# Fitting a nanobody to the helix and loop of an XRE-family regulator

A proline, flanked by a leucine and a serine, stood out in a loop near the C-terminus of the target, a Sphingobacteriaceae transcriptional regulator with an XRE-family helix-turn-helix domain. That loop and a helix near the N-terminus formed the site for a designed nanobody. All structures here were predicted by computer, and all outcomes came from evaluating their interfaces rather than from measurement.

Target sequence: MKIVYQSTYQLIGNNIKRLRKEQGLSQEELANRCERIDRSKISDIENAKEDFMLSTLLEVCAALDQELSVVCSLPSPKATHE

Starting nanobody: EVQLVESGGGLVQPGGSLRLSCTASGMISDLYVMGWYRQAPGNQRELAATIDSFGSIKYADSVKGRFTISRDKNTVYLQMNSLKPEDTAVYYCHLWFLLPSGDYEDYWGQGTQVTVSS

Backbone model:
Amino acid sequence: MKIVYQSTYQLIGNNIKRLRKEQGLSQEELANRCERIDRSKISDIENAKEDFMLSTLLEVCAALDQELSVVCSLPSPKATHE
Amino acid sequence: EVQLVESGGGLVQPGGSLRLSCTASGMISDLYVMGWYRQAPGNQRELAATIDSFGSIKYADSVKGRFTISRDKNTVYLQMNSLKPEDTAVYYCHLWFLLPSGDYEDYWGQGTQVTVSS
């Protein structure tokens, strides 16, 4: 994976981790919802260590019951700064 | 190094309009959120408007329908119409983006004064 794309992979990985935790799922439980994706692959995706195929990403989105657009979105900024 | 160059503040009568601009230089990522926060004396700095690199827009309720944020390349504009004395504040350009490390980092402009009074 080219270094110029690292931040995009990290955004996707961060979103997957956040959405998984919001649903109370372990990495293994998420992997079990997927075909041919194991826990270590989920971990590698979440930590941006995997140059995954688009079909892999789509399968993870389906397992999370999330639209691709949500997984690829930037987080909302805070309403105030204290 | 990231730099934010702000312009467009000033003094205007109630009902008037101003347009702020903010240009970001030195960005190495296409994945960011830019916009304005504002701070009146004695108050916390609060979000006014943001737009992200995907075109997603957020407004504070107090400015909806009066302010319009837009983006052209690495410059964002805030069109402020129907200005009220309550809009008087220092407006700070804000840039927020994801580093390759997975951490988020933010940058602030120097601030521009907007004053609405008769």
């Amino acid at each position: 994976m080219k270094i110029v794309y690292q931040s995009t992979y990290q955004l996707i990985g961060n979103n997957i981790k956040r959405l998984r935790k919001e649903q109370g799922l372990s990495q293994e439980e998420l992997a079990n919802r997927c075909e041919r994706i194991d826990r270590s692959k989920i971990s590698d995706i979440e930590n941006a260590k995997e140059d995954f195929m688009l079909s892999t990403l789509l399968e993870v989105c389906a397992a999370l019951d999330q639209e691709l657009s949500v997984v690829c979105s930037l987080p909302s900024p805070k309403a105030t700064h204290e | 190094e990231v730099q934010l160059v702000e312009s467009g503040g000033g003094l205007v009568q109630p009902g008037g309009s101003l347009r702020l601009s903010c240009t970001a230089s030195g960005m190495i990522s296409d994945l960011y959120v830019m916009g304005w926060y504002r701070q009146a004396p004695g108050n916390q700095r609060e979000l006014a408007a943001t737009i992200d690199s995907f075109g997603s827009i957020k407004y504070a309720d107090s400015v909806k329908g009066r302010f319009t944020i837009s983006r052209d390349k690495n410059t964002v504009y805030l069109q402020m119409n129907s200005l009220k004395p309550e809009d008087t504040a220092v407006y700070y350009c804000h840039l927020w983006f994801l580093l390759p490390s997975g951490d988020y980092e933010d940058y602030w402009g120097q601030g521009t004064q907007v004053t609405v009074s008769s």

Numbering runs sequentially along each chain, not by an antibody scheme, and residues belong to the nanobody unless assigned to the target.

At the start, Trp96 and Tyr104 of CDR3 lay against that proline, target Pro75, while Val33, Asp52 and Phe54 gathered around target Leu74. Leu31 and Leu98 rested on the helix at target Ser7 and Leu11, and framework residues met the target's tail.

## The CDR3 tip and the residues around the target loop

Trial 1 combined Ser53Lys, Ser101Thr and Gly102Leu, and was predicted to weaken binding. Ser53 in CDR2 had grazed target Leu74. At the CDR3 tip, Ser101 had grazed target Gln10, and the Gly102 backbone had hydrogen-bonded to target Asn14. All the replacements added bulk, but the variant could not be placed reliably, so the cause stayed unclear.

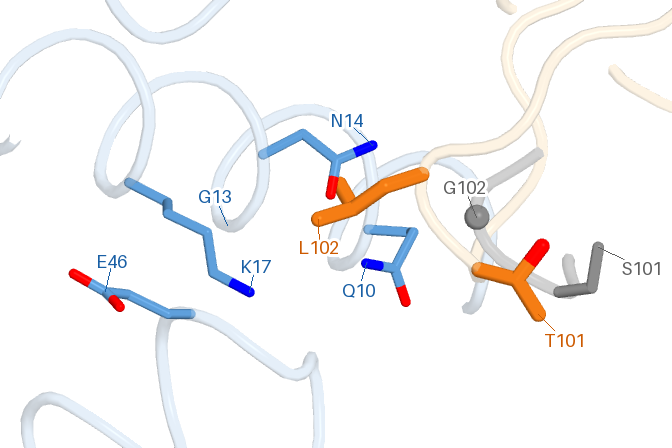
Gly102Leu and Ser101Thr are overlaid on the earlier pose near target Gln10, Asn14 and Lys17, with old side chains gray, new ones orange and target residues blue. These views use one predicted model apiece and draw its polar contacts as dashes; the text counts only contacts that most of the models share.

In trial 2, Tyr32Phe, Lys58Tyr and Gly102Thr scored about level with the start, which remained the running best. Phe32 brushed target Leu74 as the tyrosine had, and Tyr58 gave up a faint contact with target Pro77. Thr102 packed against target Asn14 in place of the backbone hydrogen bond. The framework gained contacts with the target's tail while Leu98 lost target Gln10, so gains and losses may have cancelled.

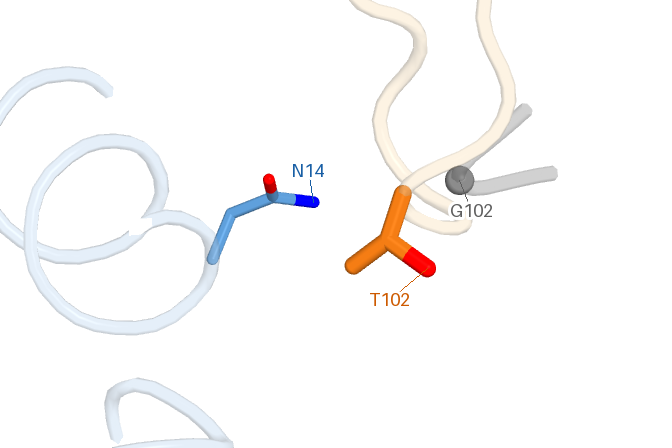
Gly102Thr is shown beside target Asn14, with the old binder overlaid on the new pose.

Asp52Met, His94Trp and Trp96Asp, the swaps of trial 3, underperformed in silico and were dropped. Asp52 had rested on target Leu74, His94 had skimmed target His81, and Trp96 had covered target Pro75 and Pro77. No dependable pose emerged. A carboxylate is a poor partner for nonpolar proline rings, making Asp96 a plausible culprit, though it was not tested alone.

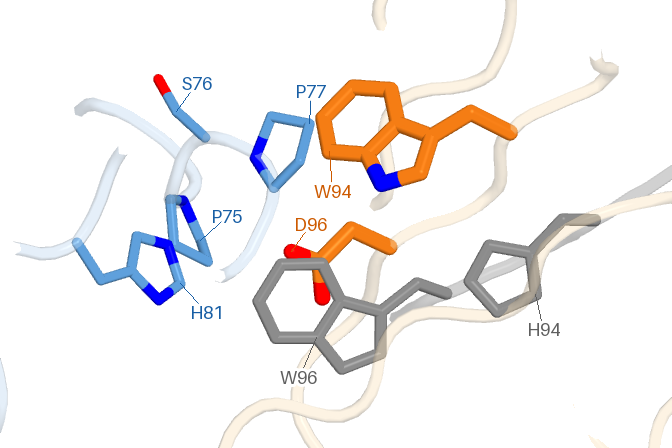
Trp96Asp and His94Trp appear with target Pro75, Ser76, Pro77 and His81.

Trial 4 made the single swap Gly102Tyr, which was predicted to strengthen binding. The backbone hydrogen bond to target Asn14 survived. The new side chain also packed against target Gln10, Asn47 and Ala48 and hydrogen-bonded to the backbone of target Asn47. A long ring tipped with a hydroxyl probably helped by reaching surface that glycine could not. This variant became the running best.

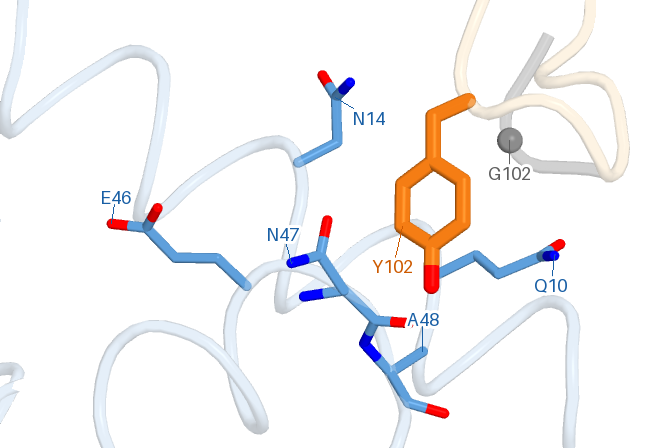
Gly102Tyr is shown among target Gln10, Asn14, Asn47 and Ala48.

## CDR3 along the target helix

Trial 5 brought together Phe97Glu, Leu98Tyr and Tyr102Gly, and predicted binding hardly changed. Position 97 made no lasting contact in either form. Leu98 had packed against target Gln10, Leu11 and Asn14; Tyr98 packed against target Gln10, Leu11 and Leu74, and hydrogen-bonded to target Asn14 and the backbone of target Gln10. Those additions may have offset the loss of the ring at 102. The running best kept Leu98 and Tyr102.

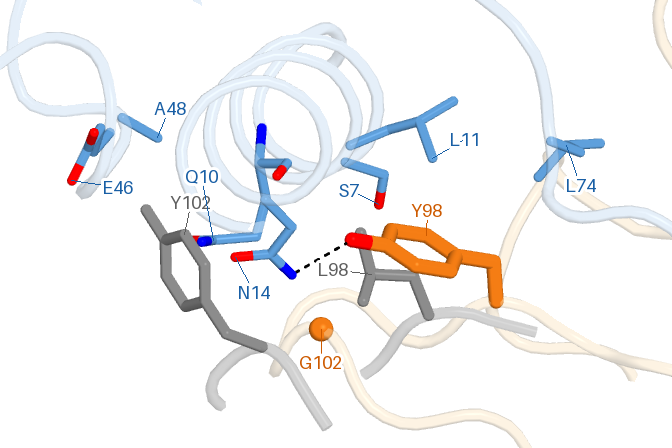
Leu98Tyr and Tyr102Gly appear with target Gln10, Leu11, Asn14, Ala48 and Leu74.

With Pro100Ser alone, in trial 6, predicted binding was far weaker, and the swap was set aside. Pro100 had only brushed target Gln10, and the variant had no trustworthy pose, so contacts did not explain the drop. Because proline restricts the backbone, it may have supported the shape of this Tyr102-bearing loop.

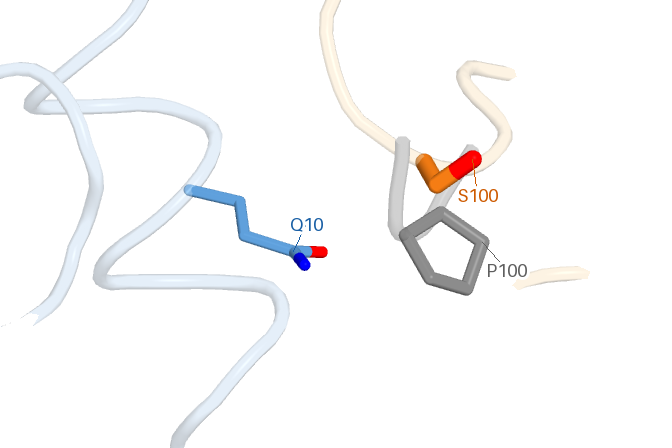
Pro100Ser is shown next to target Gln10.

Trial 7, made of Trp96Asp, Leu99Arg and Tyr102Gly, scored far below the running best. Leu99 had no stable contact to lose, but Trp96 had lain along target Pro75, Ser76 and Pro77, and Tyr102 had reached target Asn47 and Ala48. Removing both rings may have loosened separate parts of the interface at once, although the variant's placement was too uncertain to confirm this.

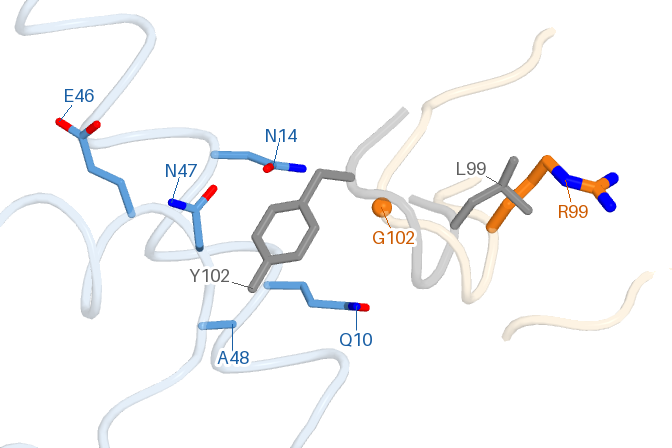
Tyr102Gly and Leu99Arg appear with target Gln10, Asn14, Asn47 and Ala48.

In trial 8, Asp30Asn, Pro100Ser and Tyr102Gly together outperformed the running best in silico. The contacts offered little explanation. Asn30 in CDR1 lost the aspartate's hydrogen bond to target Ser7, Ser100 skimmed target Gln6, Ser7 and Gln10, and Gly102 only grazed the helix. Elsewhere, Lys58 gained packing against target Pro77.

Pro100Ser had been strongly unfavorable alone, so its effect apparently depended on the surrounding sequence. Perhaps a flexible glycine at 102 let the serine-bearing loop settle differently. No single swap could take the credit, and all three were carried forward.

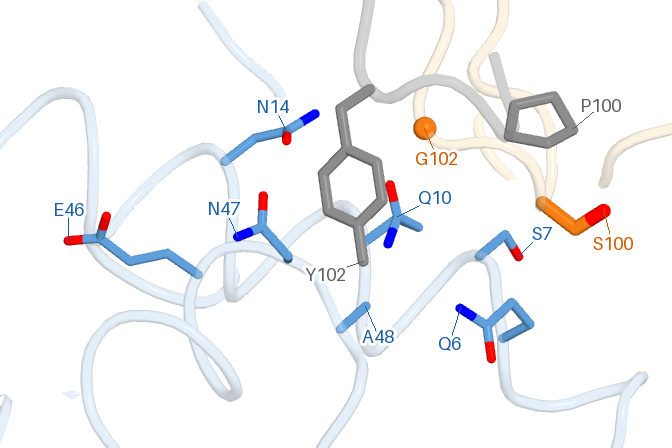
Tyr102Gly and Pro100Ser are shown with target Gln6, Ser7, Gln10, Asn14 and Asn47.

Leu99Tyr, in trial 9, left predicted binding about the same and was not kept. A glancing contact with target Gln10 became an equally light one with target Asn14. Nearby, Leu31 and Leu98 gained target Asn14 but lost target Ser7 and Leu11, respectively, while Phe54 picked up target Ser7. Packing seemed to be redistributed without net benefit.

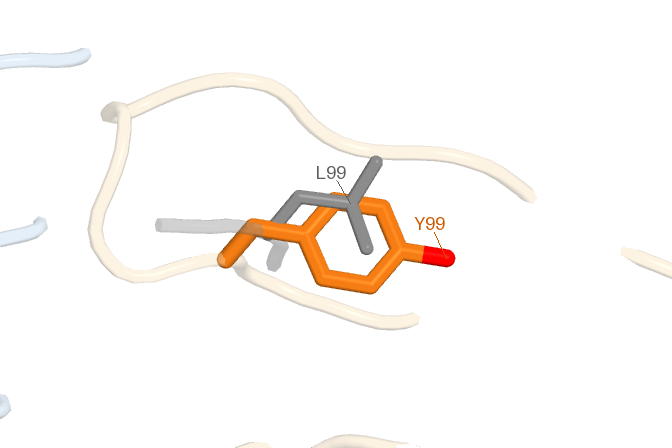
Leu99Tyr is shown with the old binder overlaid on the new pose and no target residue near enough to draw.

## Between the target's proline loop and helix

Trial 10 tested Trp96Tyr, which was expected to hurt binding badly and was discarded. Trp96 had packed against target Pro75, whereas the tyrosine variant found no reliable pose. An aromatic ring was evidently not enough here. Tyrosine's shape or its polar hydroxyl may have fitted poorly beside the proline.

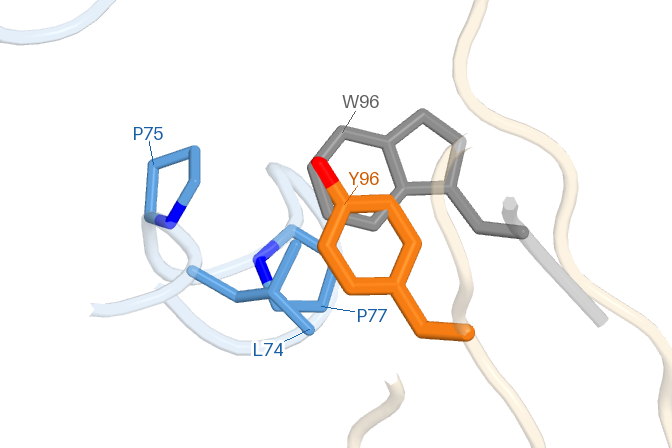
Trp96Tyr appears with target Leu74, Pro75 and Pro77.

Val33Ala, Ser53Asp and Gly102Phe followed in trial 11 and fell far below the running best. The original residues had made only light contacts: Val33 with target Pro75, Ser53 with target Leu74, and Gly102 with target Gln10 and Asn14. Without a credible new pose, the loss could not be traced. Phenylalanine lacks the hydroxyl of the earlier Tyr102, but the other swaps and the altered loop prevented a clean comparison.

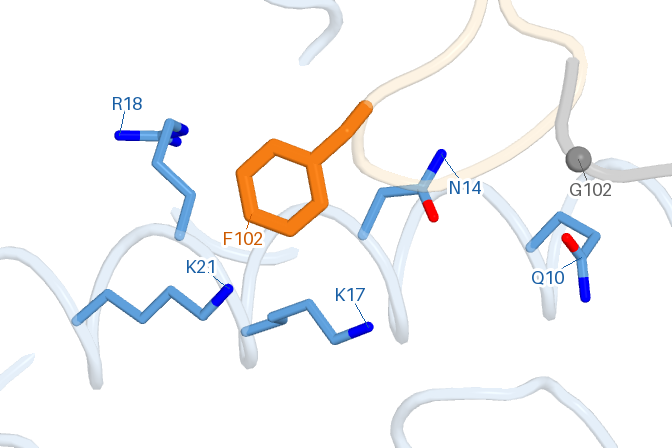
Gly102Phe is overlaid on the earlier pose near target Gln10, Asn14, Lys17, Arg18 and Lys21.

Trial 12 introduced Tyr104Val, and predicted binding was much stronger. Tyr104 had leaned on target Pro75, while the smaller valine just reached target Arg18 on the helix. In CDR1, Asn30 gained hydrogen bonds to target Ser7 and Gln10, and Leu31 moved its packing from target Ser7 to Gln10. Lys58 lost target Pro77, and Leu98 lost target Leu11.

Since valine itself touched so little, the benefit was probably indirect, with the loss of a bulky ring letting CDR1 sit better on the helix. The variant became the running best.

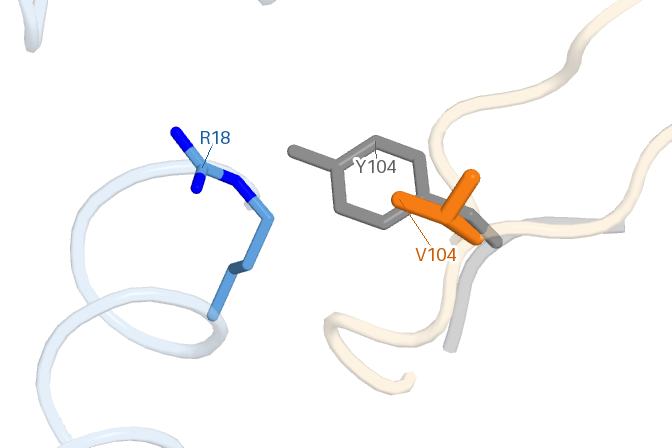
Tyr104Val is shown near target Arg18, with the old binder overlaid on the new pose.

For Asp103Thr, in trial 13, the prediction was essentially unchanged. Asp103 had formed a salt bridge with target Lys21, whereas threonine made no persistent contact, and Val33 also lost target Pro77. The bridge apparently added little, as can happen when water competes for charged groups. Asp103 stayed in the running best.

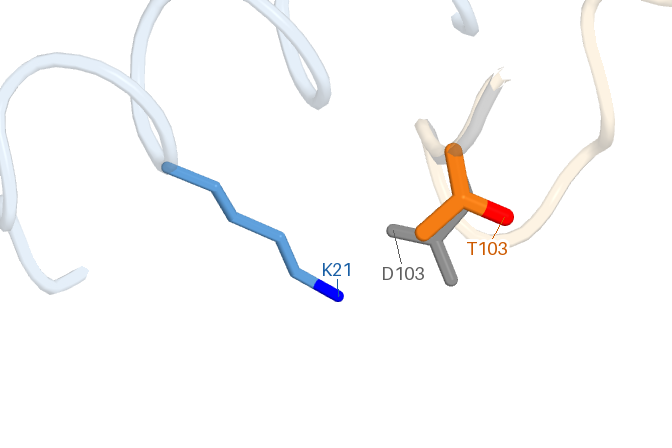
Asp103Thr appears beside target Lys21.

Trial 14 made the swap Trp96Leu, which was expected to help binding. Leucine kept the packing against target Pro75, Leu98 joined it there, and His94 gained target Pro77. In exchange, Val33 lost target Pro77, and framework Tyr37 lost its hydrogen bonds to target His81 and the backbone of target Lys78.

A compact, wholly nonpolar side chain may have covered the proline while letting its neighbors approach. That reading also fitted the poor showing of tyrosine and of the aspartate-containing variants, although those were made in earlier designs. Leu96 was carried forward.

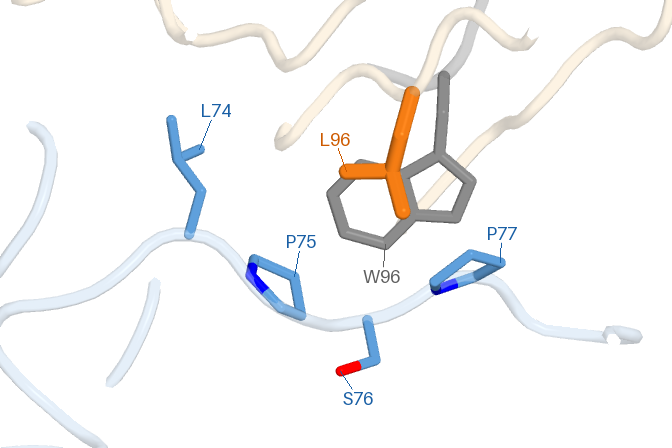
Trp96Leu is shown against target Leu74, Pro75, Ser76 and Pro77.

## The leucines facing the helix

In trial 15, Leu98Thr scored below the running best and was not adopted. Leu98 had spanned helix and loop, touching target Asn14, Leu74 and Pro75. Threonine kept only target Asn14, adding a hydrogen bond through its own backbone, and the pose shifted. Asn30 and Leu31 lost target Gln10. Tyr37 recovered its bonds to the tail but lost target Pro77, which Val33 regained. The shorter, more polar side chain seemed unable to bridge both surfaces.

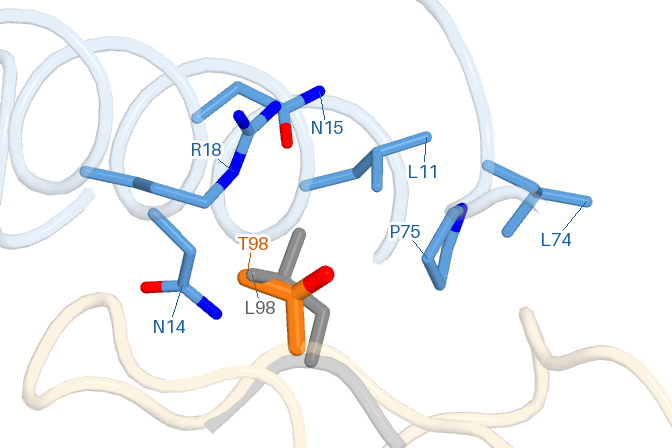
Leu98Thr appears with target Leu11, Asn14, Arg18, Leu74 and Pro75.

Leu31Asp, in trial 16, was predicted to weaken binding greatly. Leu31 had packed against target Gln10, Leu11 and Asn14, whereas aspartate merely grazed the last of these. Asn30 also lost its hydrogen bonds to target Ser7 and Gln10, and Tyr37 lost target Pro77. A charge facing the nonpolar target Leu11 probably unsettled this stretch of CDR1, and Leu31 was retained.

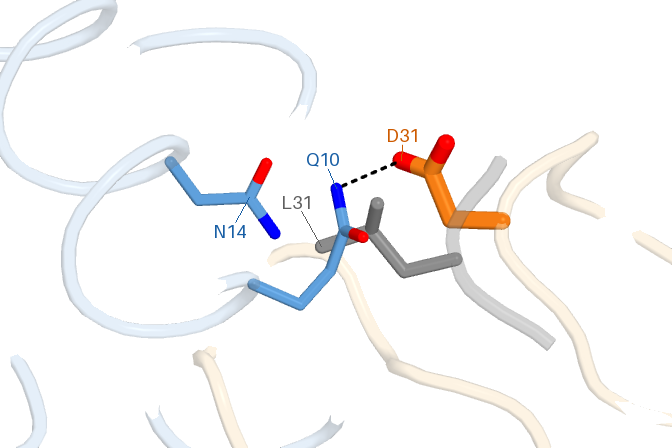
Leu31Asp is shown near target Gln10 and Asn14, with the old binder overlaid on the new pose.

## The whole interface

The best design overall came from trial 14. It carried Asp30Asn, Trp96Leu, Pro100Ser and Tyr104Val, with position 102 back at glycine. It scored far above the start, and its interface was predicted with confidence.

Final nanobody: EVQLVESGGGLVQPGGSLRLSCTASGMISNLYVMGWYRQAPGNQRELAATIDSFGSIKYADSVKGRFTISRDKNTVYLQMNSLKPEDTAVYYCHLLFLLSSGDVEDYWGQGTQVTVSS

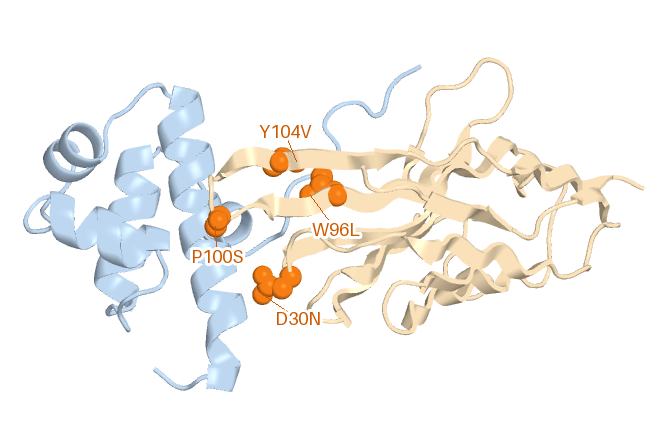
The whole final complex is shown with the target pale blue, the binder pale orange and the side chains that differ from the start as orange spheres.

The predictions favored aliphatic side chains at the center of this interface: Leu31 on the helix around target Leu11, Leu96 on target Pro75, and Leu98 spanning helix and loop. Around them, Val33 and Asp52 met target Leu74, Phe54 lay on the helix, and Tyr37 and His94 met target Pro77, though none of these was tested alone.

Polar contacts lined the helix. Asn30 hydrogen-bonded to target Ser7 and Gln10, and the backbones of Leu99, Ser100 and Ser101 bonded to target Asn14, Lys17 and Lys21, respectively. The salt bridge from Asp103 appeared dispensable. At the CDR3 tip, the predictions favored combinations, either Tyr102 with Pro100 or, better, Gly102 with Ser100 and Asn30.

The choices to avoid, by these predictions, were aspartate at 31, tyrosine and probably aspartate at 96, a short polar residue at 98, and Ser100 alongside Tyr102. At 96 and 104, they favored compact nonpolar side chains over the original large rings.